Side-chain recognition between a minibinder and a Streptomyces EFG/EF2 domain protein

The target is a Streptomyces protein containing a translation elongation factor EFG/EF2 domain, and the sequence shown may be only part of that protein. Its site is the exposed edge of a β-sheet, together with the sheet's face and a neighbouring helix.

Target sequence: MGRMTTEPRTFPPRALRDVRATYVRQGGCPSFFAQVVADFEPWEQGVEFEVAVTRAVPGWSSEEVSDLHEAFGSGVREELAALGPGTTVAVAVVLRSIKVHEVDSNALAFRHSGRLAVRNALIEAYGPPPRPRRMRP

Starting binder, 73 residues: GFSLKKVLSKMESASIEPEGDDVVVELKRNGQTVIFIFDKPPSVKTEDDLFAFVERELLEAMNKRGLYDAEAQ

The two are predicted to dock like this:
């Protein structure tokens, strides 16, 4: 049952593991690609962000990869901040893995993947939203 | 060969929606959700136009990034 209650809720209501987000923008604009896997674990307060990715990304410097991690985190924070006052956020977000495309991946693509990851986590936690048509995050 | 109908039939959930100047495709399988966004050409006017457009563009987008792992299909 996916309806709201009158009581405040805390996101996440339980550990949400292996949340995958794949963001692809294709067309006449610059193409974008980002794929991430992250966990959303209950935390004391606010948004804690941890990078658990340990493998090097061939062809990318550590600084470039760190920029992608930060962009993902920024997108996560942006989407969580947009939740209404009926939802209290107390989450540790653990970035487990990323996949890049040598041309299409950049900070903007990863920011989008962060927003999508939160959307996917919300669907896992509470079910799909009650809207009749799909909306962009 | 690639068939959008066959791909969609394997999904836990799927949507193809025009959104302004975009076409948004969301696919979920095995707990994994992928979103694809394409620029919608003005020639896409009917549901049949939309389906044909997505069938062509989705294959191309998946192949470019190695997202189509079809050995189990």
């Amino acid at each position: 049952m996916g309806r709201m209650t009158t009581e405040p809720r805390t996101f996440p209501p339980r550990a949400l593991r292996d949340v995958r987000a794949t963001y692809v923008r294709q067309g006449g604009c610059p193409s974008f690609f980002a794929q991430v896997v992250a966990d959303f674990e209950p935390w004391e307060q606010g948004v804690e962000f941890e990078v658990a990715v340990t493998r090097a990304v061939p062809g990318w410097s550590s600084e470039e990869v760190s920029d992608l991690h930060e962009a993902f985190g920024s997108g996560v924070r942006e989407e969580l901040a947009a939740l209404g006052p009926g939802t209290t956020v107390a989450v540790a977000v653990v970035l487990r893995s990323i996949k890049v495309h040598e041309v299409d991946s950049n900070a903007l693509a990863f920011r989008h993947s962060g927003r999508l990851a939160v959307r996917n986590a919300l669907i896992e936690a509470y079910g799909p939203p009650p809207r009749p048509r799909r909306m962009r995050p | 060969g690639f068939s959008l109908k066959k791909v969609l039939s394997k999904m836990e959930s799927a949507s193809i929606e025009p959104e302004g100047d975009d076409v948004v495709v969301e696919l979920k399988r095995n707990g994994q959700t992928v979103i694809f966004i394409f620029d919608k050409p003005p020639s896409v006017k009917t549901e049949d136009d939309l389906f044909a457009f997505v069938e062509r563009e989705l294959l191309e987008a998946m192949n470019k990034r190695g997202l189509y792992d079809a050995e189990a299909q």

The binder's third strand pairs with the sheet edge, through backbone hydrogen bonds from Ile35 and Ile37 to target Thr22, Val24 and Gln26. Each candidate is made from the template, the best design up to that point. All structures and binding effects described here are computed, not measured.

1. The first candidate carries E26D and E60K. Binder Glu26, on the second strand, forms a salt bridge with target Arg119, while Glu60, on the second helix, grazes target Gln26. The candidate scores level with the template, which is kept. The shorter Asp26 loses the bridge, and Lys60 has no stable partner. A new salt bridge from binder Glu19 to target Arg134 may compensate.

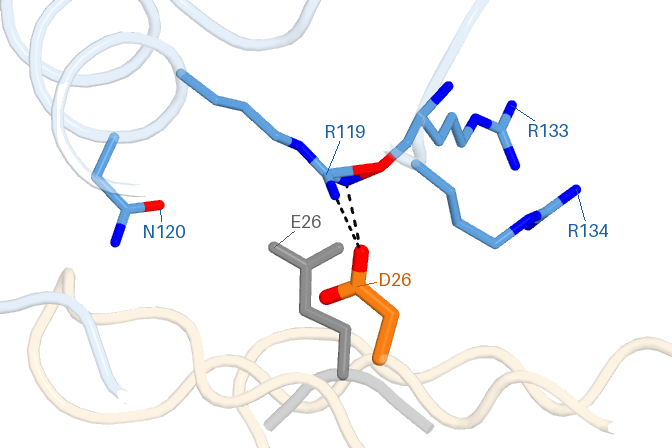
The binder's E26D mutation, with the old side chain gray, the new one orange, and target Arg119, Asn120, Arg133 and Arg134 blue. Each close-up shows one of several predicted models, with close polar atoms joined by dashes; some don't hold up in repeat predictions, and the text doesn't count them.

2. I35V shortens a side chain on the pairing strand that rests against target Tyr23 and Leu116, and K64I replaces a second-helix lysine bridged to target Asp104. The pair scores below the template and is dropped. No reliable binding mode is predicted, so contacts cannot explain the loss or assign it to either mutation.

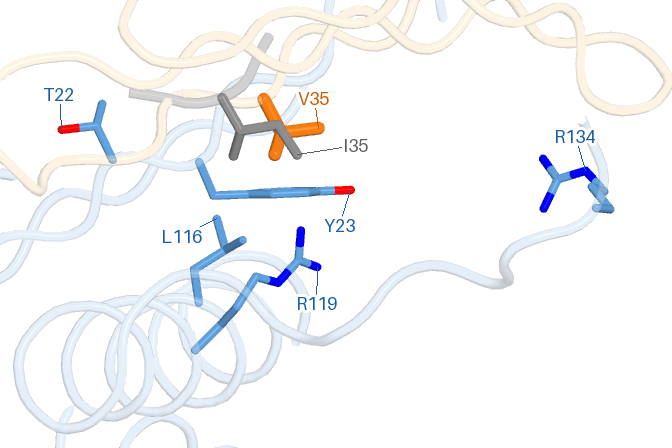
I35V beside target Thr22, Tyr23 and Leu116.

3. V34S alters a third-strand valine lying against target Thr22, and A70E a third-helix alanine with no lasting contact. This candidate scores far above the template and replaces it. Ser34 still meets Thr22, while Glu70 forms a salt bridge with target Arg20 and a hydrogen bond with Gln35. Binder Arg65 and Gly66 also gain backbone hydrogen bonds to target Lys99. A carboxylate reaching polar partners that alanine cannot is a plausible cause, although the two mutations are not separated.

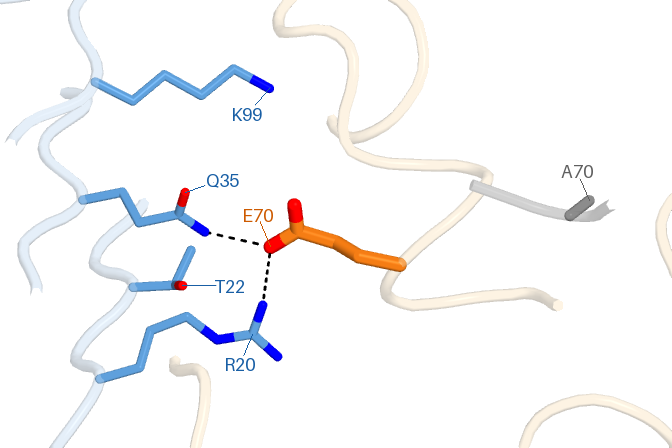
A70E near target Arg20, Gln35 and Lys99, with the old binder overlaid on the new pose.

4. F38W and R65K change two residues that meet target Gln26. Binder Phe38 leans on it from the third strand. Arg65 hydrogen-bonds to it from the second helix, and also engages target Phe33, Lys99, His101 and Asp104. The result scores far below the template. Trp38 still touches Gln26, but Lys65 holds none of arginine's contacts. Positive charge alone seems insufficient at position 65, though the bulkier tryptophan may share the cost.

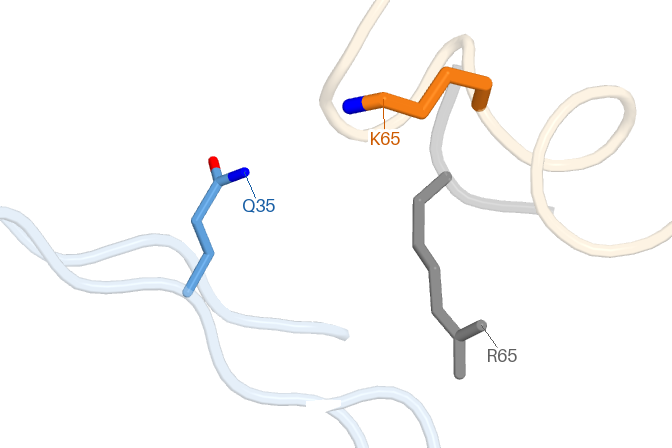
R65K and target Gln35, with the old binder overlaid on the new pose.

5. D22T and E26L remove two acids from the second strand, where Asp22 pairs with target Arg25 and Glu26 with target Arg119 and Arg134. Together they score far below the template. Thr22 only brushes Arg25, and Leu26 finds no steady partner. Lost charge complementarity with this arginine-rich surface is the likely reason, with each mutation's share unknown.

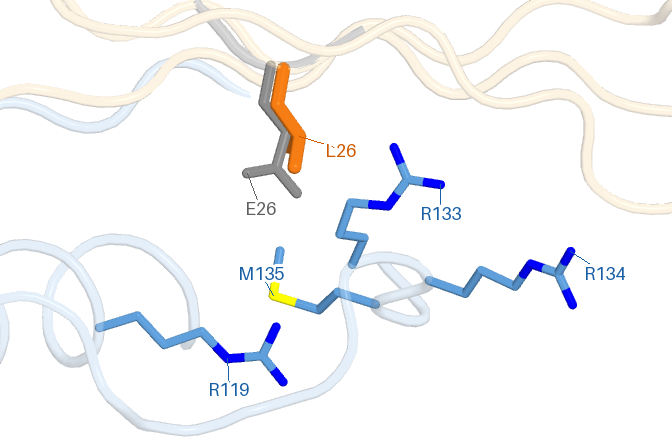
E26L near target Arg119, Arg133, Arg134 and Met135.

6. R65A alone cuts back the arginine that spans target Gln26, Phe33, His101 and Asp104. It scores below the template, which stays. The binder shifts, Ala65 makes only a backbone hydrogen bond to target Gln35, and binder Lys64 picks up Gln26 and Phe33. A methyl group apparently cannot fill this site, while its neighbour's new contacts may soften the loss.

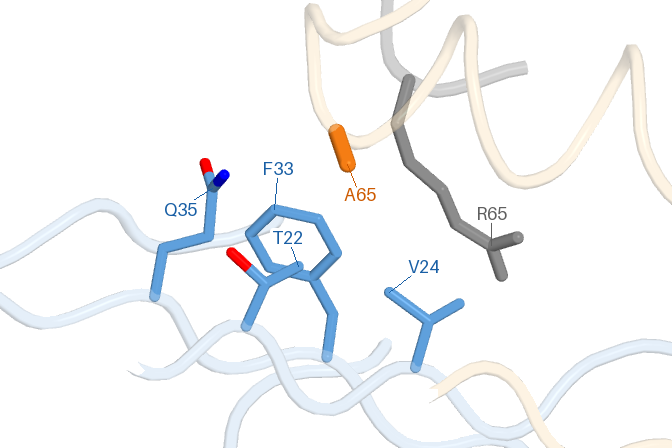
R65A near target Val24, Phe33 and Gln35, with the old binder overlaid on the new pose.

7. V24L enlarges a valine on the binder's second strand that just reaches target Arg134. The candidate scores about even with the template and is not adopted. Leu24 makes no persistent contact, suggesting that this position contributes little to recognition.

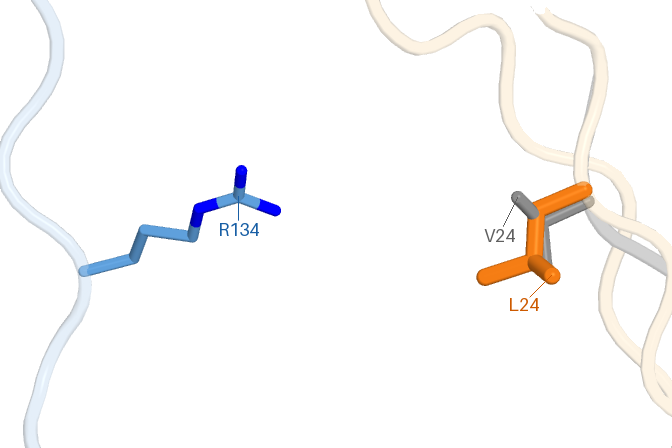
The binder's V24L mutation beside target Arg134.

8. E17D shortens a first-strand glutamate lying against target Arg134, and I35V trims the isoleucine that now contacts target Leu116 and Met135. They score on a par with the template, which is retained. Asp17 loses contact, but Val35 preserves the strand pairing and sits against target Tyr23 and Leu116. A smaller β-branched residue thus seems acceptable. This casts suspicion on K64I in candidate 2, although that template was different.

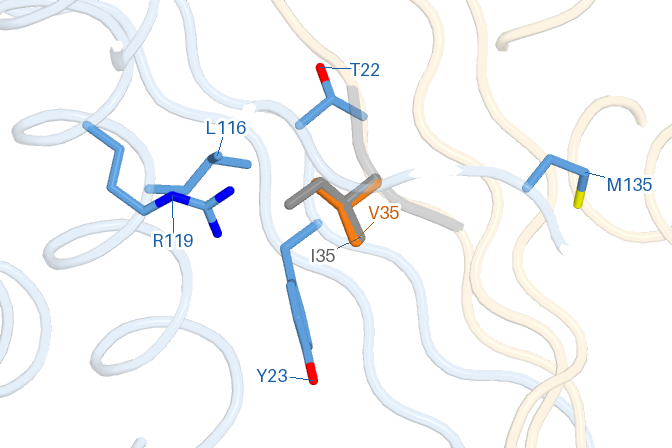
I35V among target Tyr23, Leu116 and Met135.

9. I35Y puts an aromatic ring in place of the same isoleucine, next to target Leu116 and Met135. This single mutation scores far below the template. Tyr35 keeps the backbone hydrogen bonds and touches target Tyr23, but leaves Leu116 and Met135, and binder Glu26 loses its bridge to Arg119. The space between the target's strand and helix probably suits a compact aliphatic group better than a long, rigid phenol.

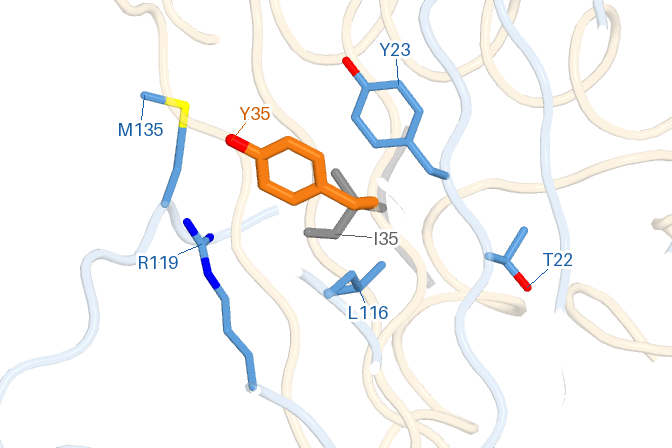
I35Y among target Tyr23, Leu116, Arg119 and Met135.

10. K28L and T33L both face the target helix. Binder Lys28, on the second strand, skims target Ile123, and Thr33, on the third, has a backbone hydrogen bond to Asn120. Scoring above the template, this candidate takes its place. Leu33 retains that bond and adds contact with target Leu116, while Leu28 lightly touches Ile123 and Pro128. Better nonpolar coverage of the helix may explain the joint gain, despite lost salt bridges from Glu26 to target Arg134 and from Glu70 to target Arg20.

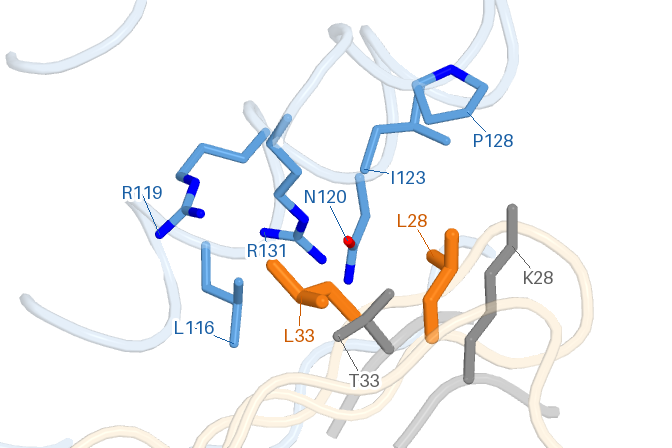
T33L and K28L alongside target Leu116, Asn120, Ile123 and Pro128.

11. D39P is combined with R65Y. At the end of the pairing strand, Asp39 bridges to target Arg25 and contacts Gly27 and Gly28, while Arg65 holds its network around target Phe33 and Asp104. The combination scores above the template and is carried forward. Pro39 keeps only the Gly27 contact. Tyr65 lies against target Val24, Gln26, Phe33, His101 and Asp104, hydrogen-bonds to Gln26 and Asp104, and retains the backbone bond to Lys99. A broad ring with a polar tip plausibly suits this mixed surface, though this candidate alone cannot divide the credit.

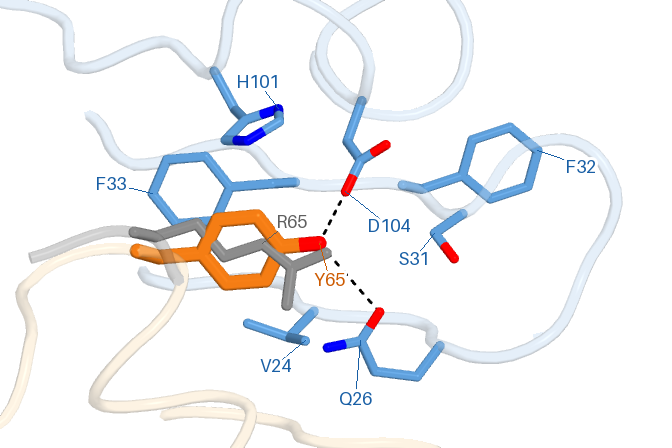
R65Y among target Val24, Gln26, Phe33, His101 and Asp104.

12. E71F replaces a third-helix glutamate that has no stable contact with the target. It scores above the template and becomes the new one. Phe71 settles against target Thr22. The gain belongs to this one mutation, and probably arises because the ring covers threonine's partly nonpolar side chain on the sheet face.

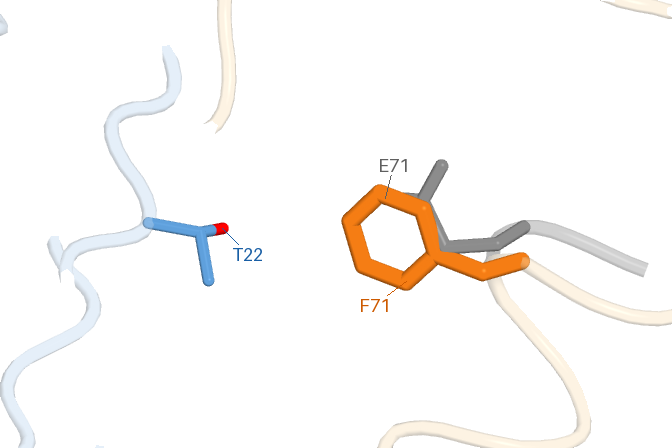
E71F beside target Thr22.

13. E26D shortens a glutamate that by now only grazes target Arg119, and L67Y replaces a third-helix leucine resting on target Phe33. The candidate scores far below the template. Asp26 has no steady contact, and Tyr67 meets target Val24 as well as Phe33, but binder Phe71 loses Thr22. Since E26D was tolerated in candidate 1, crowding by the larger tyrosine is the likelier cause, though it is not isolated.

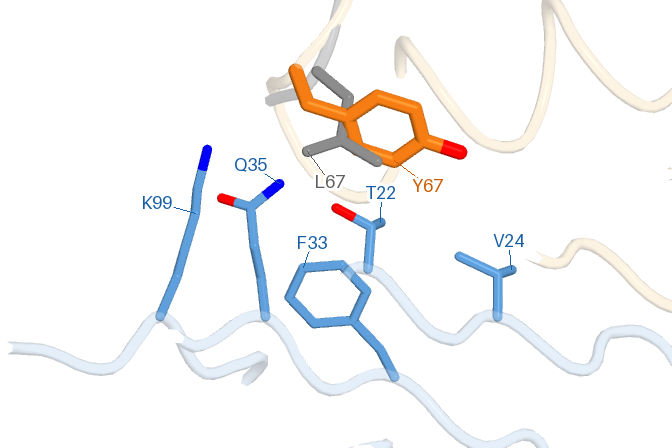
L67Y near target Thr22, Val24 and Phe33.

14. G31Y adds a ring to a loop glycine at the fringe of target Asn120 and Ile123. K64N replaces the lysine that lies on target His101 and bridges to Asp104. The two score much like the template, which remains. Tyr31 contacts target Ile123 and Glu124, and Asn64 hydrogen-bonds to target Gln26 as Tyr65 loses its own bond there. Gains and losses may cancel, and the lysine's salt bridge appears dispensable in this setting.

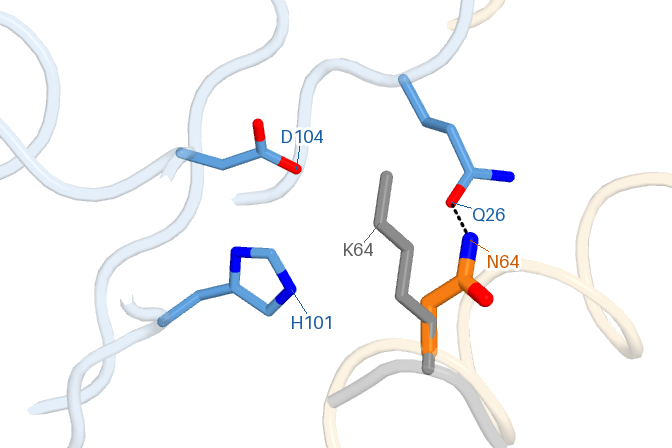
K64N near target Gln26, His101 and Asp104.

15. E17R reverses the charge of a glutamate now without a partner, and L28F enlarges the leucine resting on target Ile123. The score is essentially unchanged, and neither is kept. Arg17 makes no lasting contact and Phe28 still meets Ile123, so either hydrophobic side chain seems to serve at position 28.

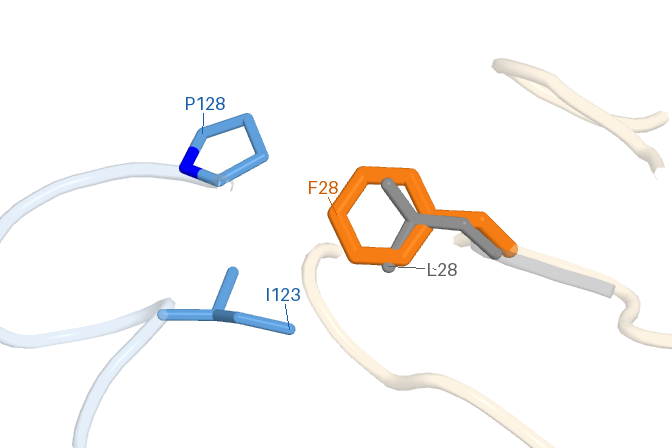
L28F beside target Ile123 and Pro128.

16. P39D restores aspartate where proline touches target Gly27, and E60G removes a second-helix side chain with no steady contact. This candidate scores level with the template, so Pro39 stays. Asp39 regains its bonds to target Arg25 and Gly28 and adds backbone pairing with Gln26, while Gly60 has no partner. Unless glycine's cost to the helix masks a benefit, these polar contacts add little, which points to R65Y as the main source of the gain in candidate 11.

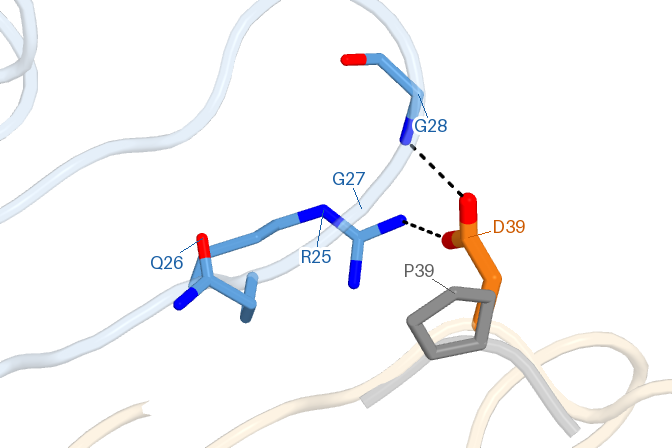
P39D alongside target Arg25, Gln26, Gly27 and Gly28.

17. G31N changes the loop glycine that brushes target Asn120 and Ile123, and L59A shrinks a second-helix leucine lacking stable target contact. The pair scores about the same as the template and is set aside. Asn31 touches target Ile123 and hydrogen-bonds to Glu124, while Ala59 stays out of contact and binder Phe71 loses Thr22. The opposing changes may offset each other.

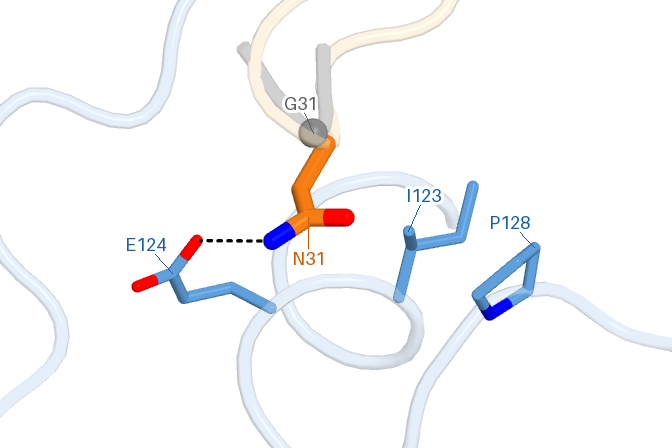
G31N near target Ile123, Glu124 and Pro128.

The best design overall is candidate 12, which carries K28L, T33L, V34S, D39P, R65Y, A70E and E71F. It scores far above the starting binder, and its interface is predicted with confidence.

Final binder: GFSLKKVLSKMESASIEPEGDDVVVELLRNGQLSIFIFPKPPSVKTEDDLFAFVERELLEAMNKYGLYDEFAQ

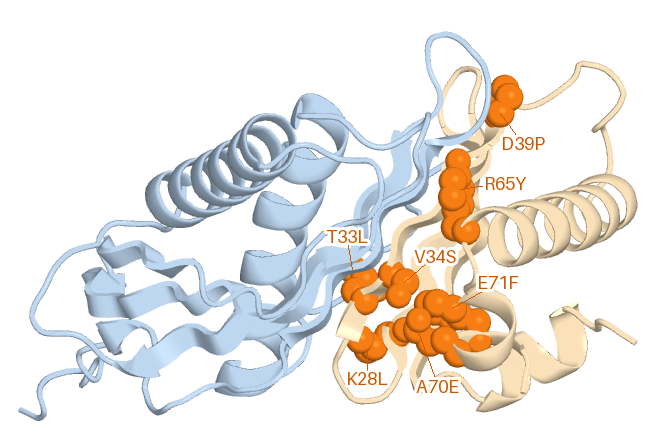
The final complex, with the target pale blue, the binder pale orange and the side chains that differ from the start as orange spheres.

The predictions favor a binder that extends the target's sheet through Ile35 and Ile37, then covers the surfaces on either side. Position 35 calls for a compact, branched aliphatic residue, isoleucine or valine. Toward the target helix, the preference is for nonpolar groups: leucine at 33 against target Leu116, and leucine or phenylalanine at 28 against Ile123.

On the sheet face, the models favor a residue at 65 that combines broad packing with hydrogen bonds around target Gln26, Phe33, His101 and Asp104. Arginine serves, and tyrosine appears better. Beside it, binder Leu67 covers target Phe33, Phe71 covers Thr22, and Glu70 reaches Gln35 and, in the final model, Arg20. Some negative charge on the second strand, at 22 or 26, also seems worth keeping opposite the target's arginines.

Predicted binding suffers with tyrosine at 35 or alanine at 65, with the loss of both second-strand acids, and probably with lysine at 65 or tyrosine at 67. Tryptophan at 38 and isoleucine at 64 remain suspect, having appeared only in lower-scoring pairs. Candidates altered at binder positions 17, 24, 31, 59 and 60 show little net change, even where they add contacts.